# Editing a minibinder against a bacterial DUF2147 protein

A phenylalanine on a loop between two strands, followed directly by two more, marks the binding site on this bacterial DUF2147 domain-containing protein. Its partner here was a 74-residue minibinder.

Target sequence: MRNLATLLALIFTTALSAQDITGRWVTIDDNTGKRRSVVEITLKNGKASGRIVEIFDKSKVNNTCEVCTDDRKGKRVLGMEIIRDMEKDGDEWEDGTILDPDNGKVYDCKLWVENGRLMVRGYVAFFFRTQTWVRE

Starting binder sequence: MKKKLKVNKEAFELDEHEDKIMEFLYENFGGKGKSFEFEIDEELFEEFEKKAKKSKDPELLKQLEFIKKLMESQ

Modelled complex:
């Protein structure tokens, strides 16, 4: 969150007292346990979004999401906005979504930082799965 | 409290209704194998349980029964 006390103060304002979800996060492939990608989370107008900015498996860097069913169908996974419209609610971010490019499914999403790690939870109804991403 | 479930999509003899629910779970949480994991948010599940019982909708009640069966099989 930016404060506008002064332009310079905004540049140097820090969330050191609160764990912030913004920045670059390394994701882990659930099947292999290896580093999968880097997702960069940014804020715009108080909402958070996340893009895949790096894919570690170089054979997959040109992969497209053919299984996606929305505006992301057929788009490159590298550069894709997979986290959308997250809104801050207390210590958590919610009311947005996360897309899994491997299955093309879009899930209701909850994000929070716990012990310096990003907890990423995707829901379908009352079912969910939580991933842990590590700050780059 | 969260309830973590591990299921094998081929380990159960499923009727047509149960097969649809298992296919739904696999589509959302499955990987390349037959076994997969997901969790149940107990607060949201309790809300579903109350709604299903109040509605007396046979499809919702069958769904509720199957989910409880999965939870108990752990």
């Amino acid at each position: 969150m930016r404060n506008l006390a002064t332009l310079l103060a905004l540049i140097f304002t820090t969330a050191l007292s609160a764990q912030d979800i913004t920045g670059r996060w390394v994701t882990i492939d659930d099947n292999t346990g290896k580093r999968r990608s880097v997702v960069e989370i940014t804020l715009k107008n108080g909402k958070a979004s996340g893009r895949i900015v790096e894919i570690f498996d170089k054979s997959k860097v040109n992969n497209t999401c053919e299984v996606c069913t929305d505006d992301r169908k057929g788009k490159r996974v590298l550069g894709m906005e997979i986290i959308r419209d997250m809104e801050k609610d207390g210590d958590e971010w919610e009311d947005g979504t996360i897309l899994d490019p491997d299955n093309g499914k879009v899930y209701d999403c909850k994000l929070w930082v716990e012990n310096g790690r990003l907890m990423v939870r995707g829901y379908v109804a009352f079912f969910f799965r939580t991933q842990t991403w590590v700050r780059e | 409290m969260k309830k973590k479930l591990k299921v094998n999509k081929e380990a159960f003899e499923l009727d047509e209704h149960e097969d649809k629910i298992m296919e739904f779970l696999y589509e959302n949480f499955g990987g390349k194998g037959k076994s997969f994991e997901f969790e149940i948010d107990e607060e949201l599940f309790e809300e579903f349980e109350k709604k299903a019982k109040k509605s007396k909708d046979p499809e919702l009640l069958k769904q509720l029964e199957f989910i409880k069966k999965l939870m108990e099989s752990q």

All structures and binding changes were predicted by computation, and none was checked by measurement.

At the start, the binder's strand 2 formed backbone hydrogen bonds with the target's Phe126 and Phe128. Helices 2 and 3 met target Phe126, several hydrophobic side chains surrounded target Phe127, and helix 1 reached the target's Lys105, Tyr107 and Val124. Each step edited the baseline, meaning the best binder so far.

## 1. p.Lys2His and p.Phe48Trp

Against the starting baseline, the variant with p.Lys2His and p.Phe48Trp won on predicted affinity. In strand 1, Lys2 had rested on target Phe128, near the positive charge of target Arg121. The largely neutral histidine kept the contact without that pairing of like charges. In helix 2, Trp48 offered a larger ring to the same partner, target Phe126. Either edit could have helped, and both were carried forward.

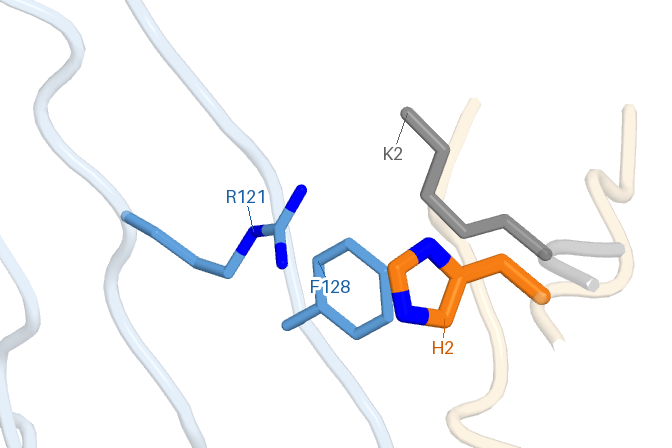
Edit p.Lys2His near target Arg121 and Phe128, with the old side chain gray, the new one orange and target residues blue. Each close-up shows one of several predicted models, with close polar atoms joined by dashes; the discussion ignores those that don't recur across predictions.

## 2. p.Glu27His and p.Glu39Val

In terms of predicted binding, p.Glu27His with p.Glu39Val was a setback from the baseline. Glu27 in helix 1 had only grazed target Asn103 and Lys105, whereas histidine settled against Lys105. Val39 in strand 2 kept the backbone bond and packing with target Phe128, but binder Phe24 lost touch with target Phe127. Removing two acids near a positively charged site may have been costly.

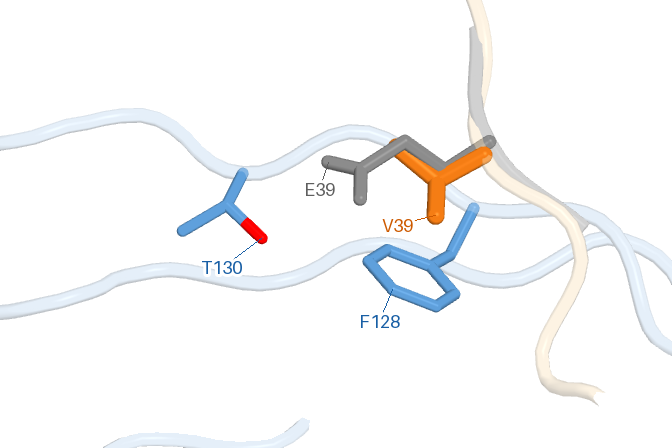
Edit p.Glu39Val beside target Phe128 and Thr130.

## 3. p.His2Phe and p.Ser73Ala

With p.His2Phe and p.Ser73Ala in place, modelled binding was weaker than for the baseline. Phe2 lay against target Arg121 as well as Phe128, while position 73 in helix 3 had no lasting target contact in either form. The contacts did not explain the loss.

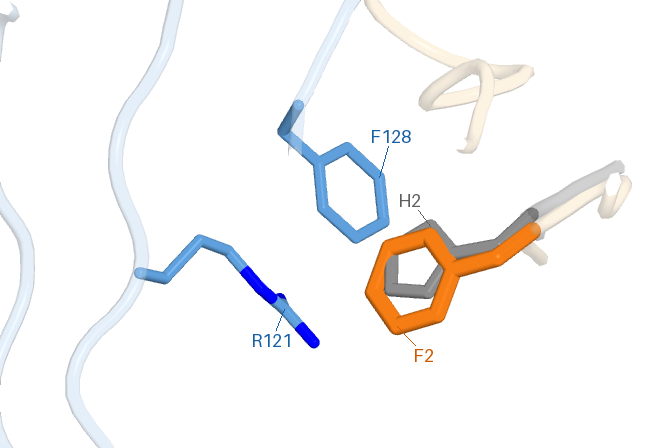
Edit p.His2Phe beside target Arg121 and Phe128.

## 4. p.His2Lys and p.Glu43Asp

Introduced into the baseline, p.His2Lys and p.Glu43Asp produced a predicted loss in binding. Lysine still met target Phe128 but returned a positive charge to the neighborhood of target Arg121. Neither acid at position 43 in helix 2 steadily touched the target, so repulsion at position 2 seemed the likelier cause.

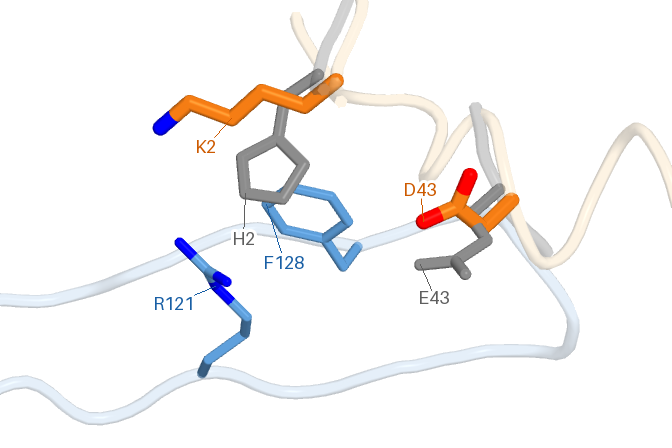
Edits p.His2Lys and p.Glu43Asp, with target Arg121 and Phe128.

## 5. p.Glu37Gln and p.Phe38Tyr

As far as computed binding went, p.Glu37Gln with p.Phe38Tyr was detrimental. Both strand 2 positions kept their partners, with 37 brushing target Arg129 and 38 resting on target Phe127. Elsewhere, binder Phe24 left Phe127, and binder Asn28 lost a hydrogen bond to target Tyr107. The new hydroxyl may have suited its hydrophobic surroundings poorly, though the missing charge could also have mattered.

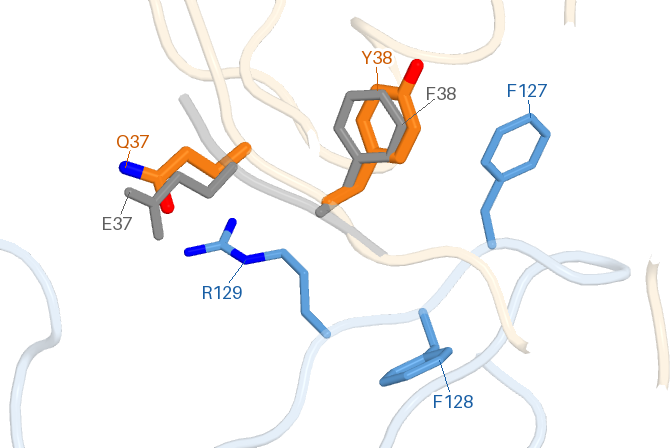
Edits p.Phe38Tyr and p.Glu37Gln near target Phe127, Phe128 and Arg129.

## 6. p.Asn28Ser

For the p.Asn28Ser variant, predicted affinity was higher than the baseline's. Asn28 in helix 1 had touched target Lys105, Tyr107 and Val124. Serine kept the Lys105 contact and the backbone hydrogen bond to Tyr107, giving up the other packing and a further bond to Tyr107. Binder Phe24 again left target Phe127, so that contact was evidently dispensable. A small side chain perhaps fitted here with less strain, and Ser28 joined the baseline.

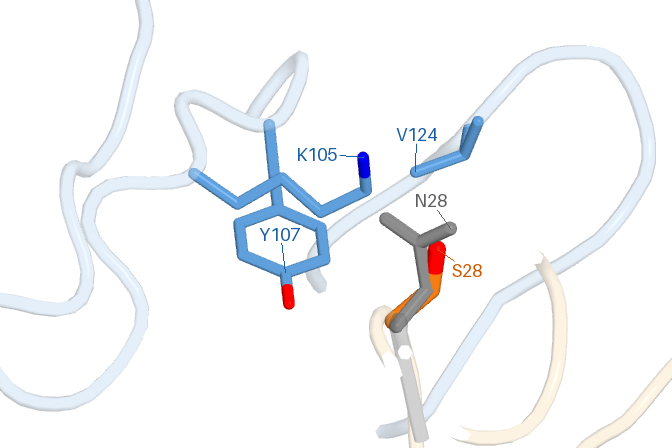
Edit p.Asn28Ser among target Lys105, Tyr107 and Val124.

## 7. p.Ile40Trp and p.Leu44Gln

Against the baseline, the p.Ile40Trp and p.Leu44Gln variant lost heavily on predicted affinity. Ile40 in strand 2 had contacted target Phe127, and Leu44 in helix 2 had covered target Tyr123 and Phe126. The variant could not be placed reliably on the target. Crowding by tryptophan and a polar amide among aromatic rings were both plausible causes.

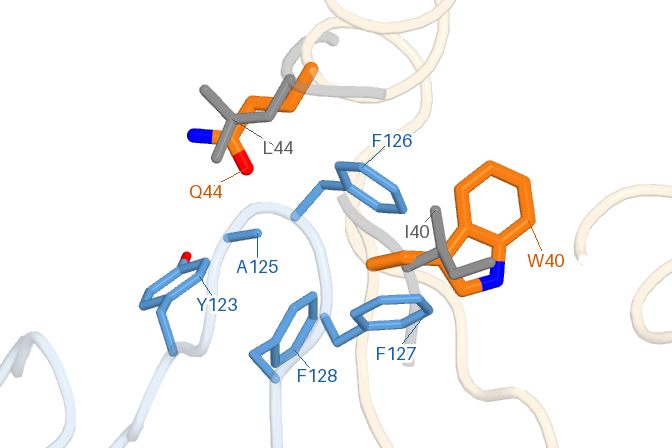
Edits p.Leu44Gln and p.Ile40Trp, laid onto the earlier design's pose, near target Tyr123, Phe126 and Phe127.

## 8. p.Phe38Tyr and p.Glu39Trp

In terms of modelled binding, p.Phe38Tyr with p.Glu39Trp fell far behind the baseline. Both positions kept their contacts, while Tyr38 also reached target Arg129 and binder Ile40 reached target Phe126. Binder Glu27 lost a backbone hydrogen bond to target Asn103. Tyr38 had now appeared in two losing pairs, which cast suspicion on it without isolating it.

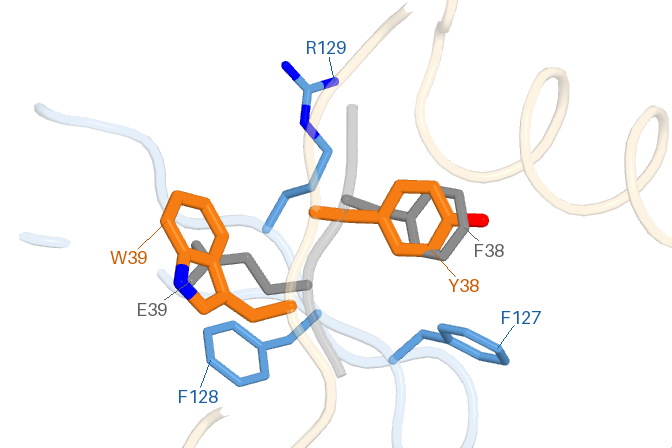
Edits p.Glu39Trp and p.Phe38Tyr beside target Phe127, Phe128 and Arg129.

## 9. p.Ser28Ile and p.Glu39Trp

With p.Ser28Ile and p.Glu39Trp in place, binding was expected to be weaker than the baseline's. Ile28 kept the backbone bond but traded target Lys105 for Val124, which binder Phe29 no longer touched. Trp39 added contact with target Arg129, and binder Glu27 swapped its bond to target Asn103 for a salt bridge with Lys105. The branched isoleucine may have crowded Phe29, although tryptophan could have shared the blame.

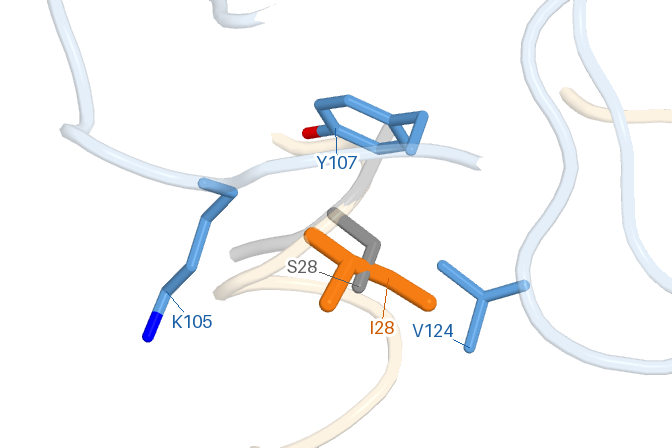
Edit p.Ser28Ile among target Lys105, Tyr107 and Val124.

## 10. p.Lys32Ser and p.Phe45Lys

Introduced together, p.Lys32Ser and p.Phe45Lys produced a large loss in predicted binding. Loop position 32 only skimmed target Asn31 either way. In helix 2, Lys45 still met target Phe126, but with a flexible, charged chain in place of a ring, probably the more damaging exchange. Binder Ser28 left target Lys105, and new contacts from Glu27 to Lys105 and from Trp48 to target Ala125 did not compensate.

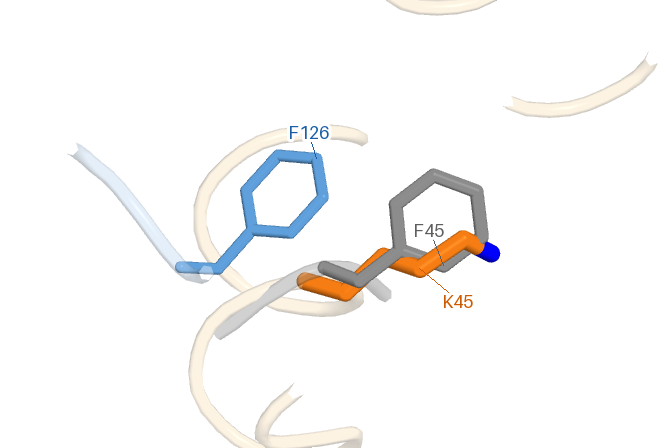
Edit p.Phe45Lys beside target Phe126.

## 11. p.Glu39Thr and p.Asp41Asn

For computed binding, p.Glu39Thr with p.Asp41Asn was severely detrimental. These strand 2 positions had made the backbone bonds to target Phe128 and Phe126, respectively, and no trustworthy arrangement emerged for the variant. Such bonds do not require a particular side chain, so lost negative charge or altered local geometry may have been responsible.

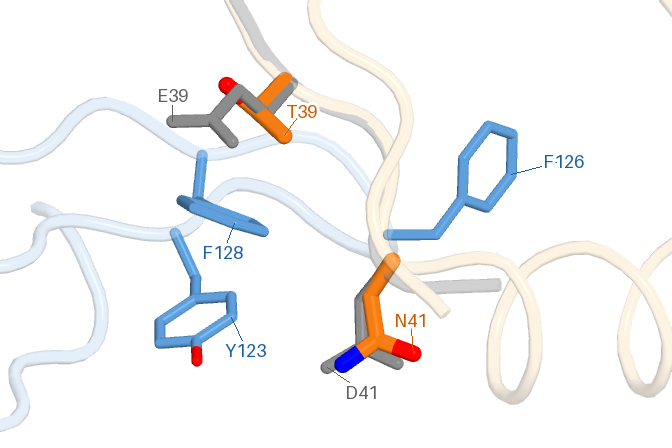
Edits p.Glu39Thr and p.Asp41Asn near target Tyr123, Phe126 and Phe128.

## 12. p.Phe24Met and p.Ser28His

For the p.Phe24Met and p.Ser28His variant, predicted affinity was lower than the baseline's. Phe24 in helix 1 had leaned on target Val124, whereas methionine only grazed Val124 and Phe127. His28 spread across target Lys105, Tyr107 and Val124, much as asparagine had, and still hydrogen-bonded to Tyr107, though the backbone bond was gone. Binder Glu27 again switched from target Asn103 to Lys105. Looser packing at 24 or extra bulk at 28 could have explained the loss.

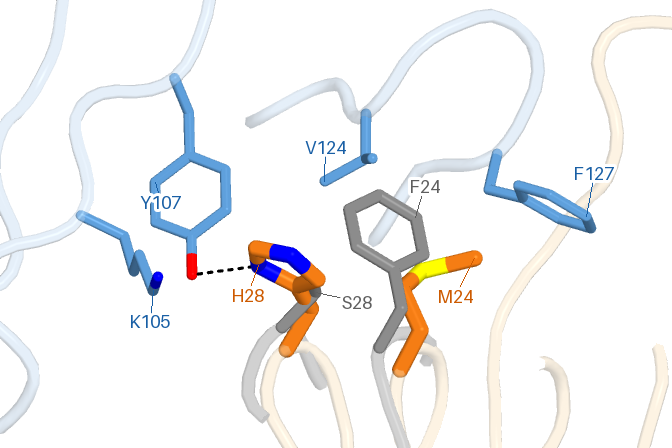
Edits p.Ser28His and p.Phe24Met near target Lys105, Tyr107, Val124 and Phe127.

## 13. p.His2Lys and p.Ile40Val

Against the baseline, p.His2Lys with p.Ile40Val lost by a wide margin on modelled affinity. Lysine once more sat near target Arg121, and valine still touched target Phe127 despite being one carbon smaller. The loss exceeded that of step 4, which also restored Lys2, suggesting that thinner packing at position 40 added its own cost.

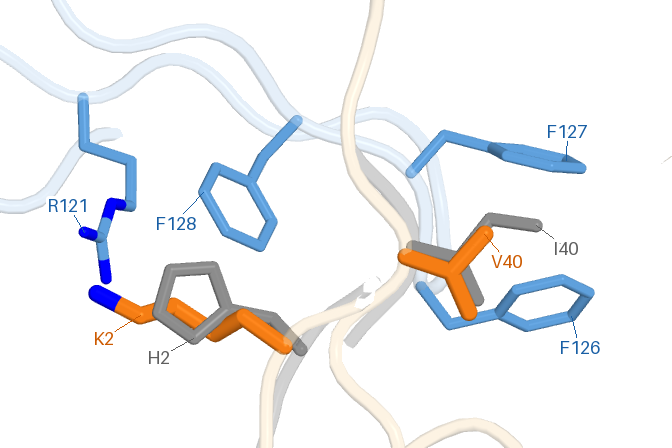
Edits p.Ile40Val and p.His2Lys, with target Arg121, Phe126, Phe127 and Phe128.

## 14. p.Ser28Arg and p.Leu44Phe

In terms of predicted binding, p.Ser28Arg with p.Leu44Phe was a major setback. No dependable complex was obtained, leaving only the old contacts as clues. Arginine put a long, positive side chain where serine had met target Lys105, and phenylalanine may have overfilled leucine's space against target Tyr123 and Phe126.

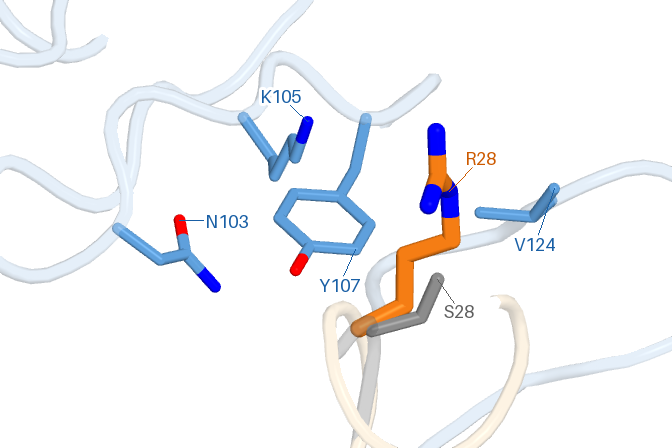
Edit p.Ser28Arg near target Asn103, Lys105, Tyr107 and Val124.

## 15. p.Phe45Ile and p.Trp48Phe

With p.Phe45Ile and p.Trp48Phe in place, computed binding was far weaker than for the baseline. Both helix 2 residues had pressed against target Phe126, and the variant's position on the target was uncertain. Shrinking both may have left that ring poorly enclosed. The starting design had accommodated Phe48, which pointed toward Ile45 or the combination.

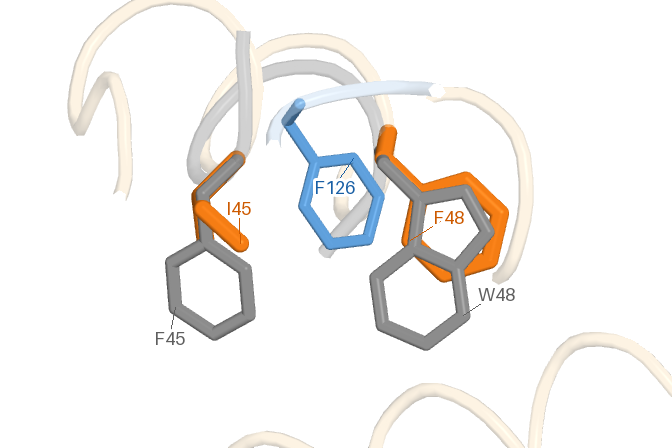
Edits p.Phe45Ile and p.Trp48Phe around target Phe126.

## 16. p.Phe29Ile and p.Lys32Arg

Introduced into the baseline, p.Phe29Ile and p.Lys32Arg produced a steep loss in predicted binding. Phe29 in helix 1 had spanned target Val124, Phe127, Phe128 and Arg129, with a backbone bond to Arg129, whereas Lys32 had scarcely reached target Asn31. The new contacts could not be modelled with confidence, but removing so central a ring seemed likelier to matter than exchanging two basic residues.

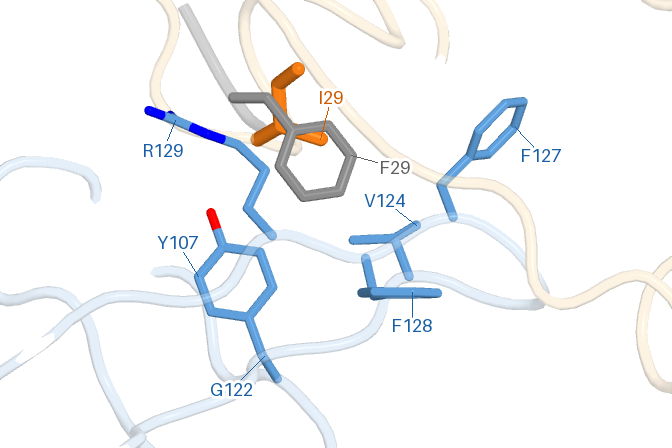
Edit p.Phe29Ile among target Val124, Phe127, Phe128 and Arg129.

## 17. p.Ile21Val and p.Phe24Leu

As far as predicted binding went, p.Ile21Val with p.Phe24Leu was beneficial. In helix 1, position 21 had no stable target contact before or after, and Leu24 kept phenylalanine's contact with target Val124. Binder Glu37 gained a backbone hydrogen bond to target Arg129. The smaller hydrophobic residues may have let the binder settle more favorably, though neither was tested alone. Both entered the baseline.

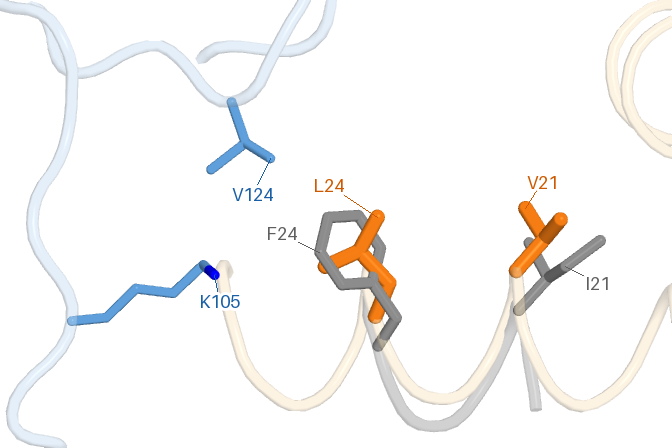
Edits p.Phe24Leu and p.Ile21Val, with target Lys105 and Val124.

## 18. p.Phe12Tyr

For the p.Phe12Tyr variant, computed affinity was similar to the baseline's. Neither ring at this loop position made sustained contact with the target, so the added hydroxyl presumably had little to act on. The edit was not kept.

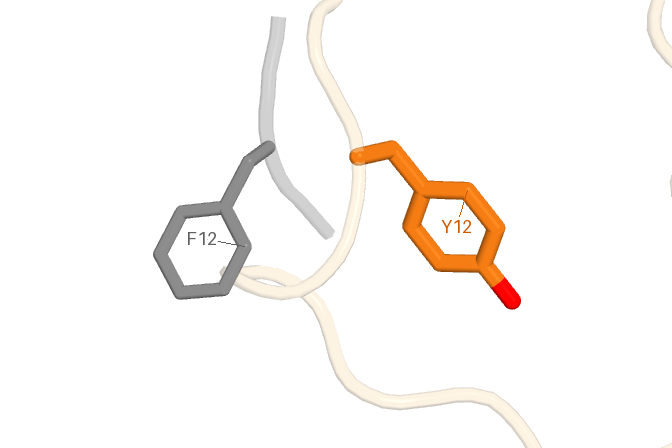
Edit p.Phe12Tyr, with no target residue close enough to be drawn.

## 19. p.Phe12Tyr and p.Glu39Asp

Against the baseline, p.Phe12Tyr with p.Glu39Asp roughly tied on predicted affinity. Tyr12 again stayed off the interface, and Asp39 preserved the backbone bond and packing with target Phe128. Unlike valine, tryptophan and threonine, aspartate also preserved the charge, hinting that an acid suited this position. The baseline stayed unchanged.

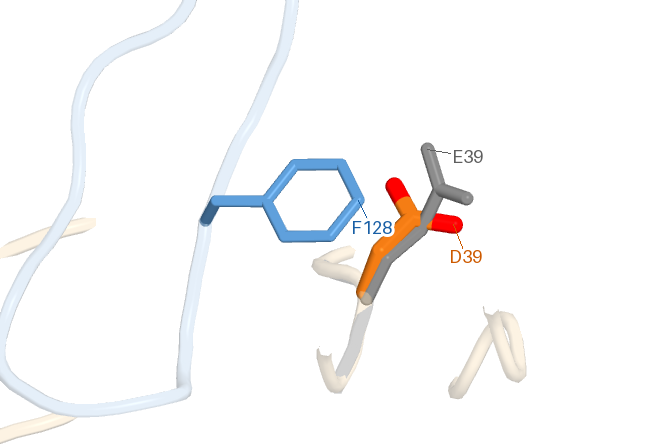
Edit p.Glu39Asp beside target Phe128.

## The final design

The best design was the baseline from step 17, carrying p.Lys2His, p.Ile21Val, p.Phe24Leu, p.Asn28Ser and p.Phe48Trp. It was predicted to bind far better than the start, with a confidently modelled interface.

Final binder sequence: MHKKLKVNKEAFELDEHEDKVMELLYESFGGKGKSFEFEIDEELFEEWEKKAKKSKDPELLKQLEFIKKLMESQ

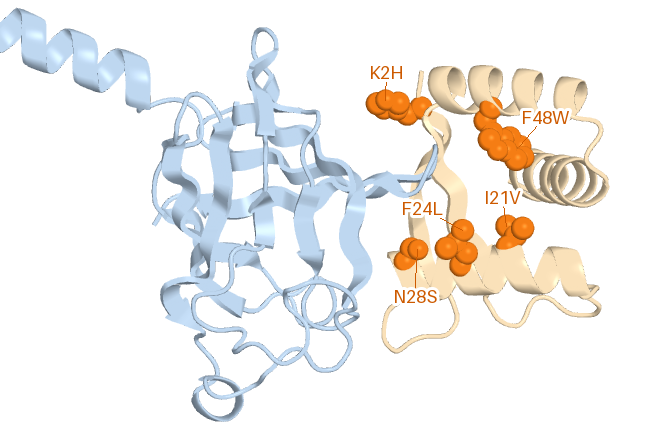
The whole final complex, with the target pale blue, the binder pale orange and side chains that differ from the start as orange spheres.

## What this target wants from a binder

The predictions favored a close hydrophobic fit around the target's phenylalanines. Binder Leu44, Phe45, Trp48 and Ile67 enclosed target Phe126, while binder Leu25, Phe29, Phe38, Ile40 and Ile67 surrounded target Phe127. Every variant altering position 29, 38, 40, 44 or 45 fared worse, though always with a second edit present.

Along strand 2, the favored designs made backbone bonds from positions 37, 39 and 41 and kept acids there, with glutamate or aspartate serving about equally at 39. At the edges, the predictions favored histidine at 2, a small serine at 28, and leucine at 24 paired with valine at 21.

They argued against a positive charge near target Arg121, bulk at binder position 28, and added polarity in the hydrophobic cluster. Extra contacts alone were a poor guide: several losing variants gained them, while Ser28 shed some and improved predicted binding.